The site on this bacterial ChrR-like cupin domain-containing protein posed a mixed chemical problem. Strands rich in acidic side chains, with an arginine among them, lay beside a largely nonpolar loop, and a 93-residue minibinder had to meet both with two of its helices. The structures and every effect on binding described here came from computation, not experiment.

Target sequence: MTEEMNLEGVISINWQDVEAEEAAPGITQRVLWQGDNDKRVVVFEFKPGSVYPGLDVHEPGPEQVFVISGVFNDGRNDYKAGNFIHHPVGTSHIPQSKTGCVLLVIFPEG

Starting binder sequence: NDEEDRHIVKMMYFYVAMLKKLFRKLKKAKKGSKKAKRLARWMRYLMRKLARLMKRFARNLKASGKEKEEGKKHAGLMKAARKLLAYLKKYLQ

A model of the two together, with the target as the first chain:
Amino acid sequence: MTEEMNLEGVISINWQDVEAEEAAPGITQRVLWQGDNDKRVVVFEFKPGSVYPGLDVHEPGPEQVFVISGVFNDGRNDYKAGNFIHHPVGTSHIPQSKTGCVLLVIFPEG
Amino acid sequence: NDEEDRHIVKMMYFYVAMLKKLFRKLKKAKKGSKKAKRLARWMRYLMRKLARLMKRFARNLKASGKEKEEGKKHAGLMKAARKLLAYLKKYLQ
Repeated sequence: MTEEMNLEGVISINWQDVEAEEAAPGITQRVLWQGDNDKRVVVFEFKPGSVYPGLDVHEPGPEQVFVISGVFNDGRNDYKAGNFIHHPVGTSHIPQSKTGCVLLVIFPEG
Repeated sequence: NDEEDRHIVKMMYFYVAMLKKLFRKLKKAKKGSKKAKRLARWMRYLMRKLARLMKRFARNLKASGKEKEEGKKHAGLMKAARKLLAYLKKYLQ
């Protein structure tokens, strides 16, 4: 009995090897994967005390977050490392971190 | 609401500034390179975010009846944003 694997198009990358790019004051981004229609997977890194400069609205699609390290605050609630957060489309927040944090963020629909 | 509108205005200023910064980086990047393509894609994304935010601000002003008061206060920003979006849309087409 033979099983056939297909790994065509599989990529692997350590986020720490990706060059950081400024997303906002004190906040950097690293795009791990870029799909069609702005679908993407991104690591955001917040320096301690960073606050997004205004309202981040989740459009055109939802946004999913996994806290890799530190504490993420959405302007009201704290989320420690290990938390997963699903942001329905049309929701909004002011991302920030007193301690600094590292987030894996997925834009599954752009 | 005045608090939401202040955050929207701050974000519009931020997107305008970031787009100008990214455009300067794009002009320095080698044409056709991975970096140039990545910058252009990120810029197109931010342009859409800015456009949506401008529409949201205009709707908020209309709904609140503050078009003449608040609209005039931020008329310069709105004009600059529209001009930047139009220019970049043509450049990136």

Each mutant was built on the best design so far, the incumbent, and compared with it. All changes were in the binder.

## Mutant 1: position 38

Tyrosine in place of Arg38 was expected to weaken the complex greatly. On helix 2, the arginine had formed a salt bridge with target Glu21, which a neutral phenol cannot do. That loss probably mattered, although the mutant could not be placed reliably on the target.

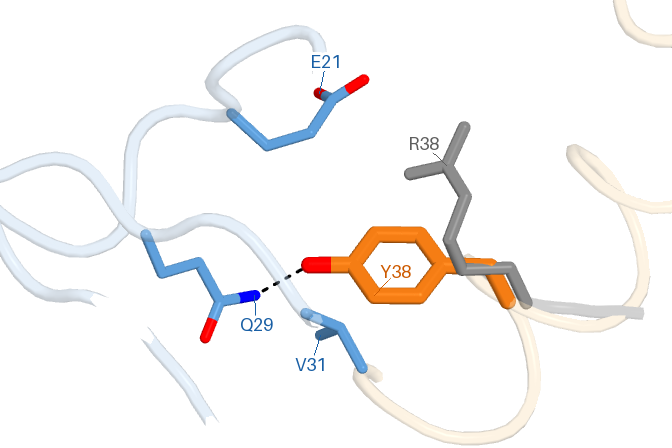
Tyrosine in place of Arg38, with the old side chain gray, the new one orange, and target Glu21, Gln29 and Val31 blue. Only one of the repeated predictions is pictured each time, with dashes for its possible hydrogen bonds; the text goes by what most predictions agree on, which may be fewer bonds.

## Mutant 2: positions 10, 45 and 48

Glutamine in place of Lys10, threonine in place of Tyr45 and glutamate in place of Arg48 sharply reduced predicted affinity. Lys10 had only grazed target Pro53, but Tyr45 had hydrogen-bonded to target Arg40, and Arg48 had paired with target Asp38. Charge reversal beside that aspartate was one suspect, with no trustworthy structure to check it against.

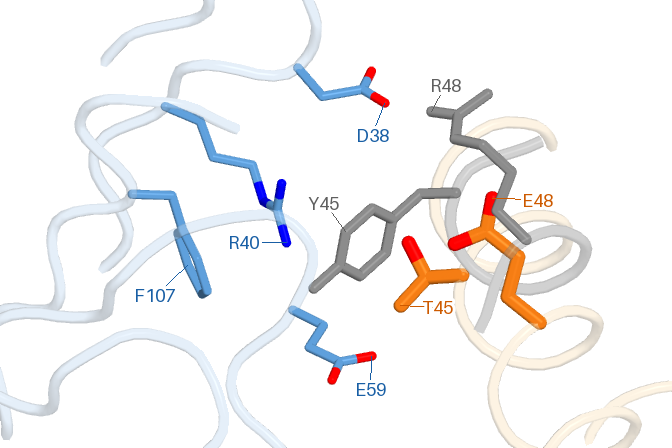
Threonine and glutamate in place of Tyr45 and Arg48, with target Asp38 and Arg40.

## Mutant 3: position 14

With valine in place of Phe14, the modelled interaction was weakened. The ring, on helix 1, had rested against target Ala24 and Pro53. Valine was presumably too short to span them, though its placement was uncertain.

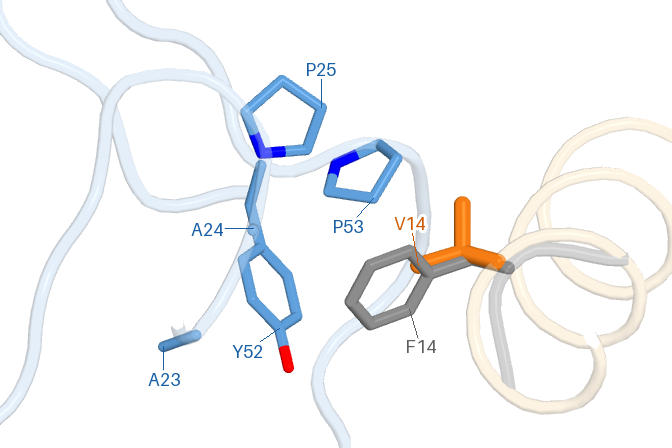
Valine in place of Phe14, overlaid on the earlier pose, with target Ala24 and Pro53.

## Mutant 4: positions 15, 39 and 56

Carrying leucine in place of Tyr15, isoleucine in place of Leu39 and valine in place of Arg56, the computed complex appeared less stable than the incumbent's. Arg56 had leaned on target Val57, Tyr15 had brushed target Tyr52, and Leu39 had made no lasting contact. No dependable arrangement emerged to show which change hurt.

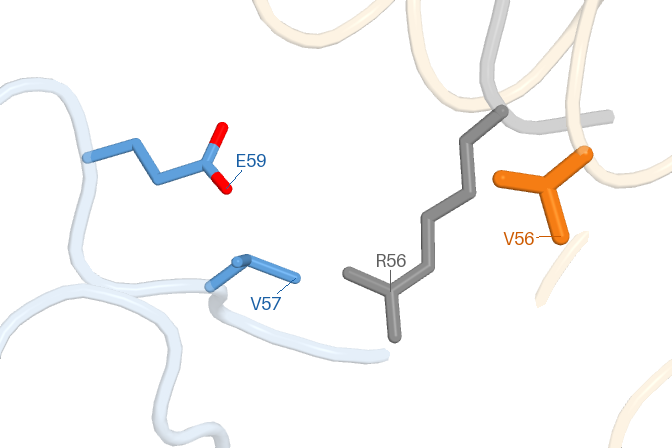
Valine in place of Arg56, with target Val57 and Glu59.

## Mutant 5: position 18

Phenylalanine in place of Met18 was expected to strengthen the complex greatly, and this mutant became the incumbent. Both side chains lay against target Glu22 and Ala23, so the rigid, flat ring may simply have covered that strand better than flexible methionine. Further along helix 1, Glu4 gained contact with target Leu55.

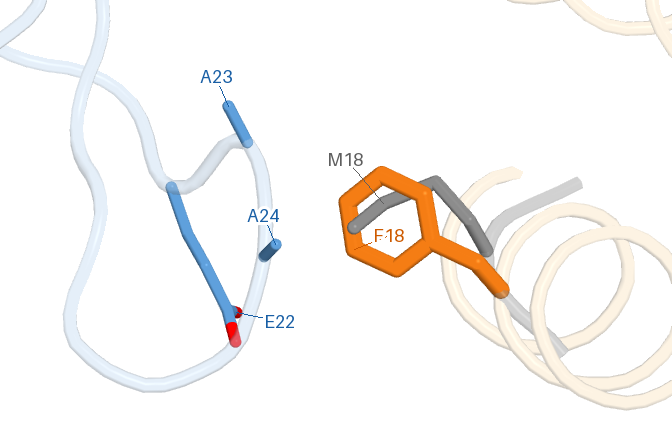
Phenylalanine in place of Met18, with target Glu22, Ala23 and Ala24.

## Mutant 6: position 45

Arginine in place of Tyr45 enhanced predicted affinity and was carried forward. Tyrosine had packed against target Asp38 and Arg40, hydrogen-bonding to the latter; arginine made a salt bridge with the aspartate. That apparently outweighed the like charge of target Arg40 and two losses elsewhere: Phe18's contact with target Glu22 and Arg56's salt bridge with target Glu59.

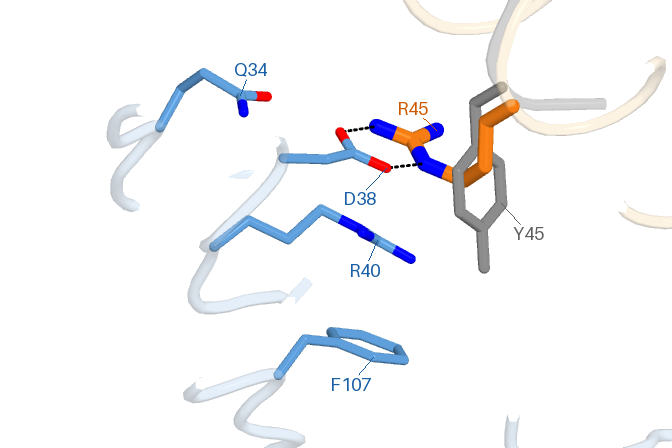
Arginine in place of Tyr45, with target Asp38 and Arg40.

## Mutant 7: positions 11, 14 and 52

With tryptophan in place of Met11, glutamate in place of Phe14 and tryptophan in place of Arg52, the predicted interaction was severely weakened. Met11 had lain along the target's Tyr52–Leu55 loop, and Arg52 against target Glu59 and Pro60. The new geometry was unresolved, but added bulk or a charge in Phe14's nonpolar seat could have been responsible.

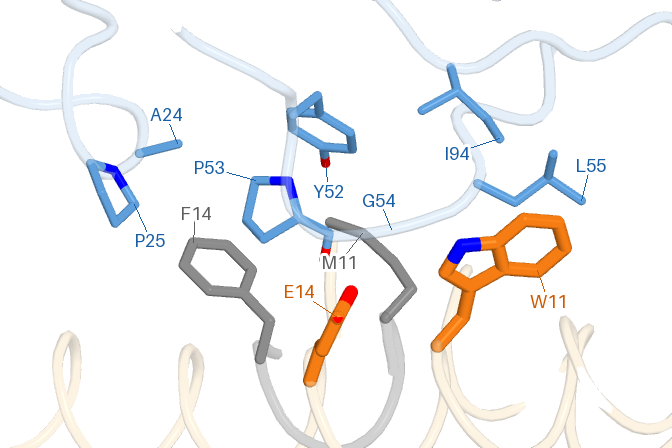
Tryptophan and glutamate in place of Met11 and Phe14, with target Ala24 and Tyr52–Leu55.

## Mutant 8: positions 8, 45 and 49

Carrying glutamate in place of Ile8, tyrosine in place of Arg45 and valine in place of Lys49, the modelled complex appeared far less stable. Ile8 had touched target Leu55, and Lys49 had hydrogen-bonded to the backbone of target Val57, which valine's side chain cannot do. Undoing the gain at 45 probably contributed too, though no convincing binding mode was found.

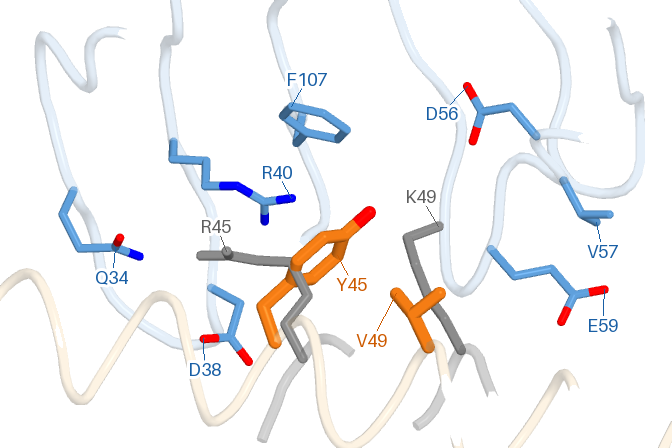
Tyrosine and valine in place of Arg45 and Lys49, with target Asp38, Arg40 and Val57.

## Mutant 9: positions 11, 41 and 45

Isoleucine in place of Met11, leucine in place of Arg41 and serine in place of Arg45 were expected to weaken binding greatly. Serine could not keep the salt bridge to target Asp38. With the binder's position in doubt, the fate of Met11's loop contacts and Arg41's packing against target Gln34 remained unknown.

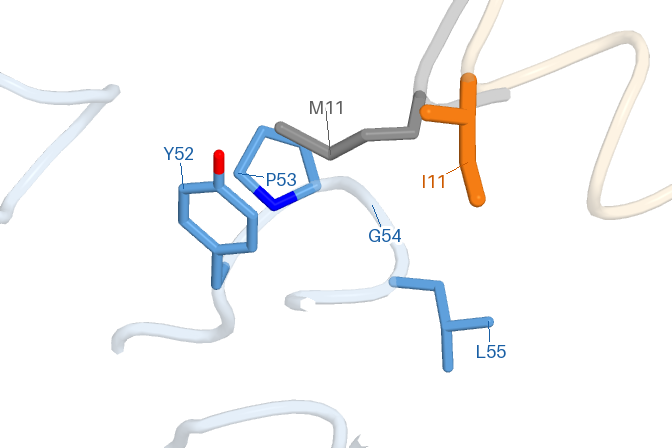
Isoleucine in place of Met11, with target Tyr52–Leu55.

## Mutant 10: positions 18, 41 and 45

Leucine in place of Phe18, methionine in place of Arg41 and alanine in place of Arg45 cut predicted affinity steeply. The binder shifted, and Met41 spread over target Val31, Gln34, Asp38 and Arg40. This seemingly could not compensate for the rest: Leu18 scarcely reached target Ala23, position 45 lost its salt bridge, and binder His7 left target Leu55 and Ile94.

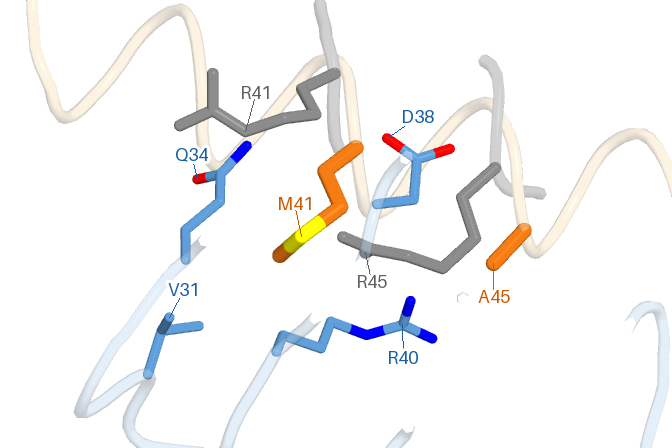
Methionine and alanine in place of Arg41 and Arg45, with target Val31, Gln34, Asp38 and Arg40.

## Mutant 11: positions 7, 10 and 48

With methionine in place of His7, histidine in place of Lys10 and glutamate in place of Arg48, the computed interaction was much weakened. His10 settled on target Pro53, and Met7 still met target Leu55 but lacked histidine's backbone hydrogen bond to it. Glu48 lost the pairing with target Asp38, again suggesting, without isolating, a cost of charge reversal.

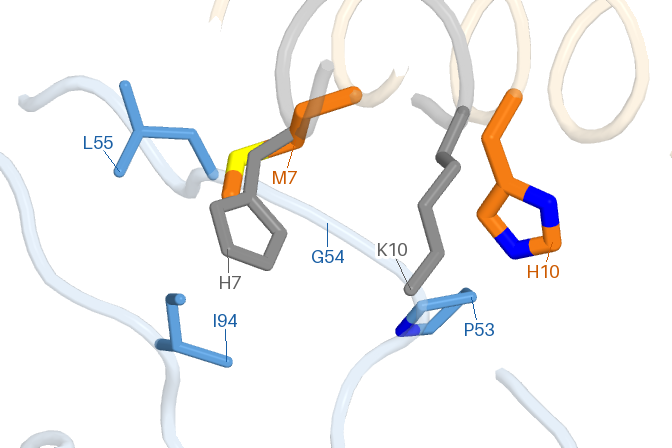
Methionine and histidine in place of His7 and Lys10, with target Pro53–Leu55 and Ile94.

## Mutant 12: positions 14, 18 and 56

Carrying leucine in place of Phe14, tryptophan in place of Phe18 and glutamine in place of Arg56, the predicted complex appeared far less stable. Arg56 had by now only skimmed the target, so suspicion fell on replacing the rings over target Ala23, Ala24 and Pro53. The structure was too uncertain to confirm this.

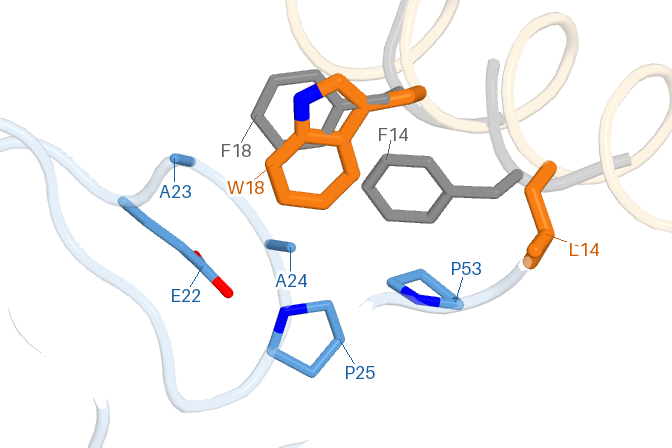
Leucine and tryptophan in place of Phe14 and Phe18, with target Ala23, Ala24 and Pro53.

## Mutant 13: position 18

Glutamate in place of Phe18 was expected to weaken the complex. It hardly touched target Ala23, and binder Lys21 lost its salt bridge to target Glu22. A carboxylate was probably a poor cover for an already acidic strand.

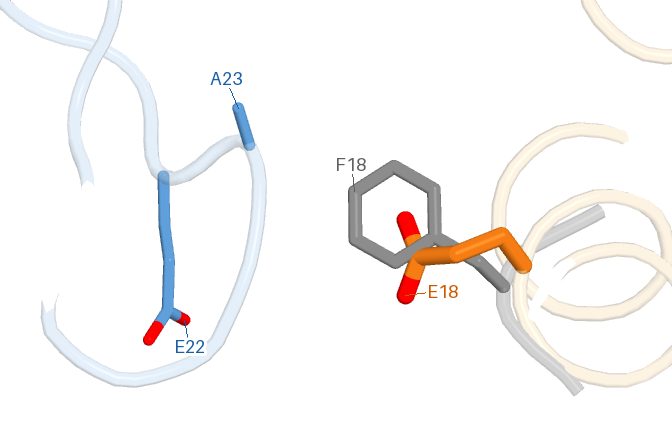
Glutamate in place of Phe18, with target Glu22 and Ala23.

## Mutant 14: position 11

Alanine in place of Met11 enhanced predicted affinity and was kept. Of methionine's loop contacts, only target Gly54 remained, but binder Lys10 now packed against target Pro53 and Gly54, and Tyr15 hydrogen-bonded to target Tyr52. The small side chain may have let its neighbours settle onto the loop.

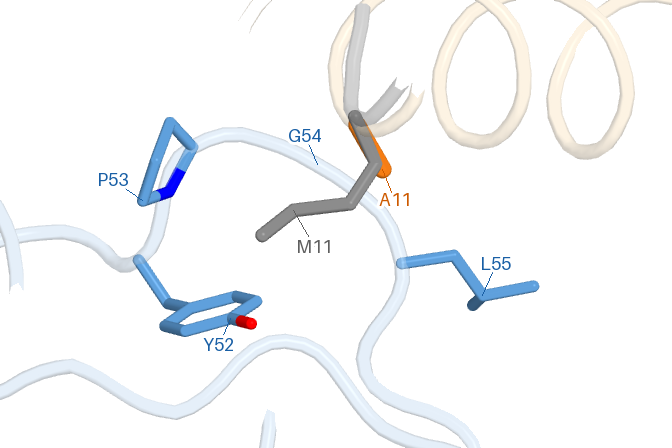
Alanine in place of Met11, with target Tyr52–Leu55.

## Mutant 15: position 11

With tyrosine in place of Ala11, the modelled interaction was greatly weakened. The ring reached target Pro53 and Gly54, but the binder moved, and His7 lost its hold on target Gly54 and Leu55, backbone hydrogen bond included. There seemed to be too little room for a ring.

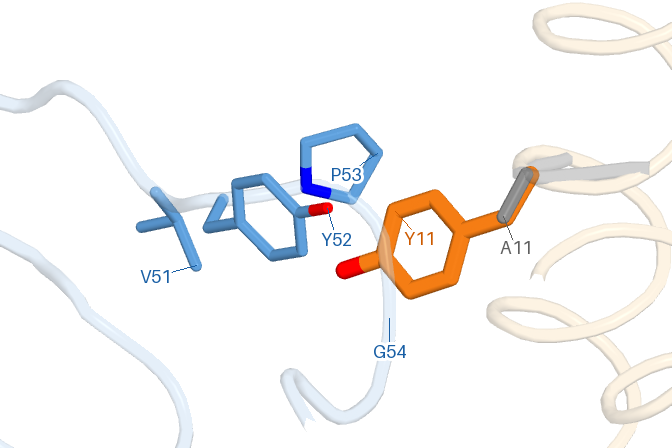
Tyrosine in place of Ala11, the old binder overlaid on the new pose, with target Pro53 and Gly54.

## Mutant 16: position 14

Carrying leucine in place of Phe14, the computed complex appeared far less stable than the incumbent's. Leucine kept target Pro53 but lost target Ala24, and binder Lys10 came off the loop. As with valine, hydrophobicity without the ring's reach seemed insufficient.

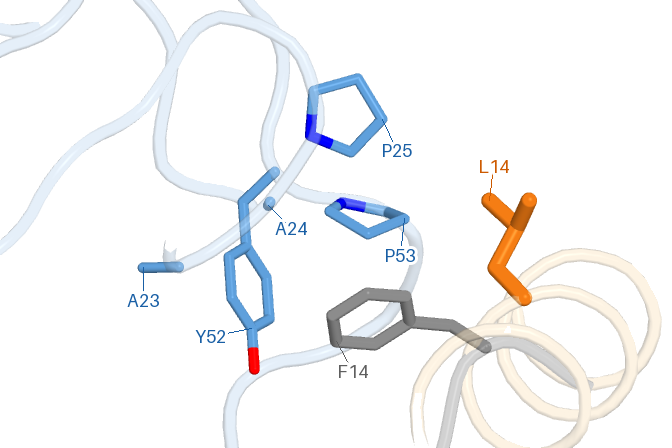
Leucine in place of Phe14, with target Ala24 and Pro53.

## Mutant 17: positions 7, 15 and 42

Glutamine in place of His7, leucine in place of Tyr15 and glutamate in place of Trp42 were expected to strengthen the complex, and all were kept. Gln7 preserved the backbone hydrogen bond to target Leu55, Glu42 hydrogen-bonded to target Gln29 where tryptophan had packed, and Phe14 gained target Pro25 and Tyr52. These gains apparently outweighed losing Tyr15's hydrogen bond, Arg45's salt bridge and Lys49's bond to target Val57, though no single change could be credited.

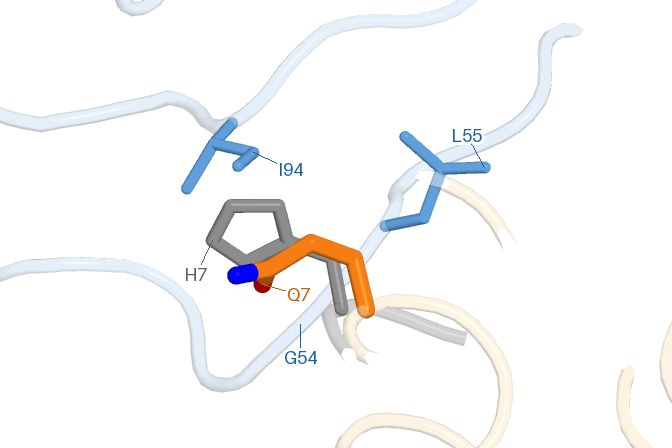
Glutamine in place of His7, with target Gly54, Leu55 and Ile94.

## What the target wanted

Mutant 17 was the best design, predicted to bind far better than the start through a confidently modelled interface. It carried Gln7, Ala11, Leu15, Phe18, Glu42 and Arg45.

Final binder sequence: NDEEDRQIVKAMYFLVAFLKKLFRKLKKAKKGSKKAKRLAREMRRLMRKLARLMKRFARNLKASGKEKEEGKKHAGLMKAARKLLAYLKKYLQ

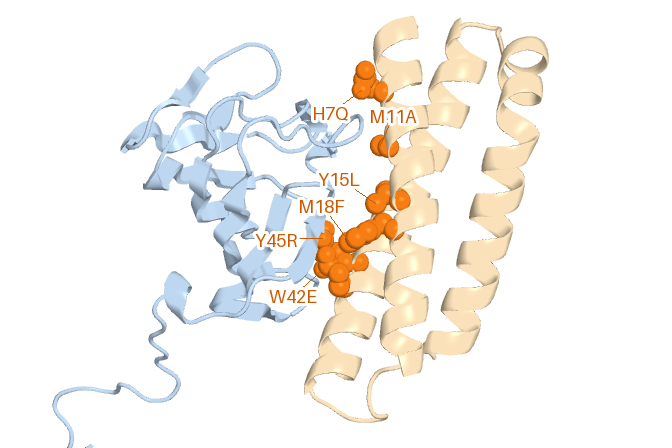
The final complex, target pale blue and binder pale orange, with side chains that differ from the start as orange spheres.

On helix 1, the predictions favored phenylalanine at 14, spanning target Ala24 and Pro53, and at 18, covering target Glu22 and Ala23. They preferred a small residue at 11, against target Gly54, while histidine or glutamine at 7 allowed the backbone hydrogen bond to target Leu55.

On helix 2, they favored positive charge facing the target's acids: arginine at 38 for target Glu21, and at 45 and probably 48 near target Asp38. Glutamate was accommodated at 42, where its partner was the target's neutral Gln29. The choices to avoid, by these predictions, were a bulky ring at 11, smaller aliphatic residues at 14, an acid at 18 or probably 48, and loss of the arginine at 38.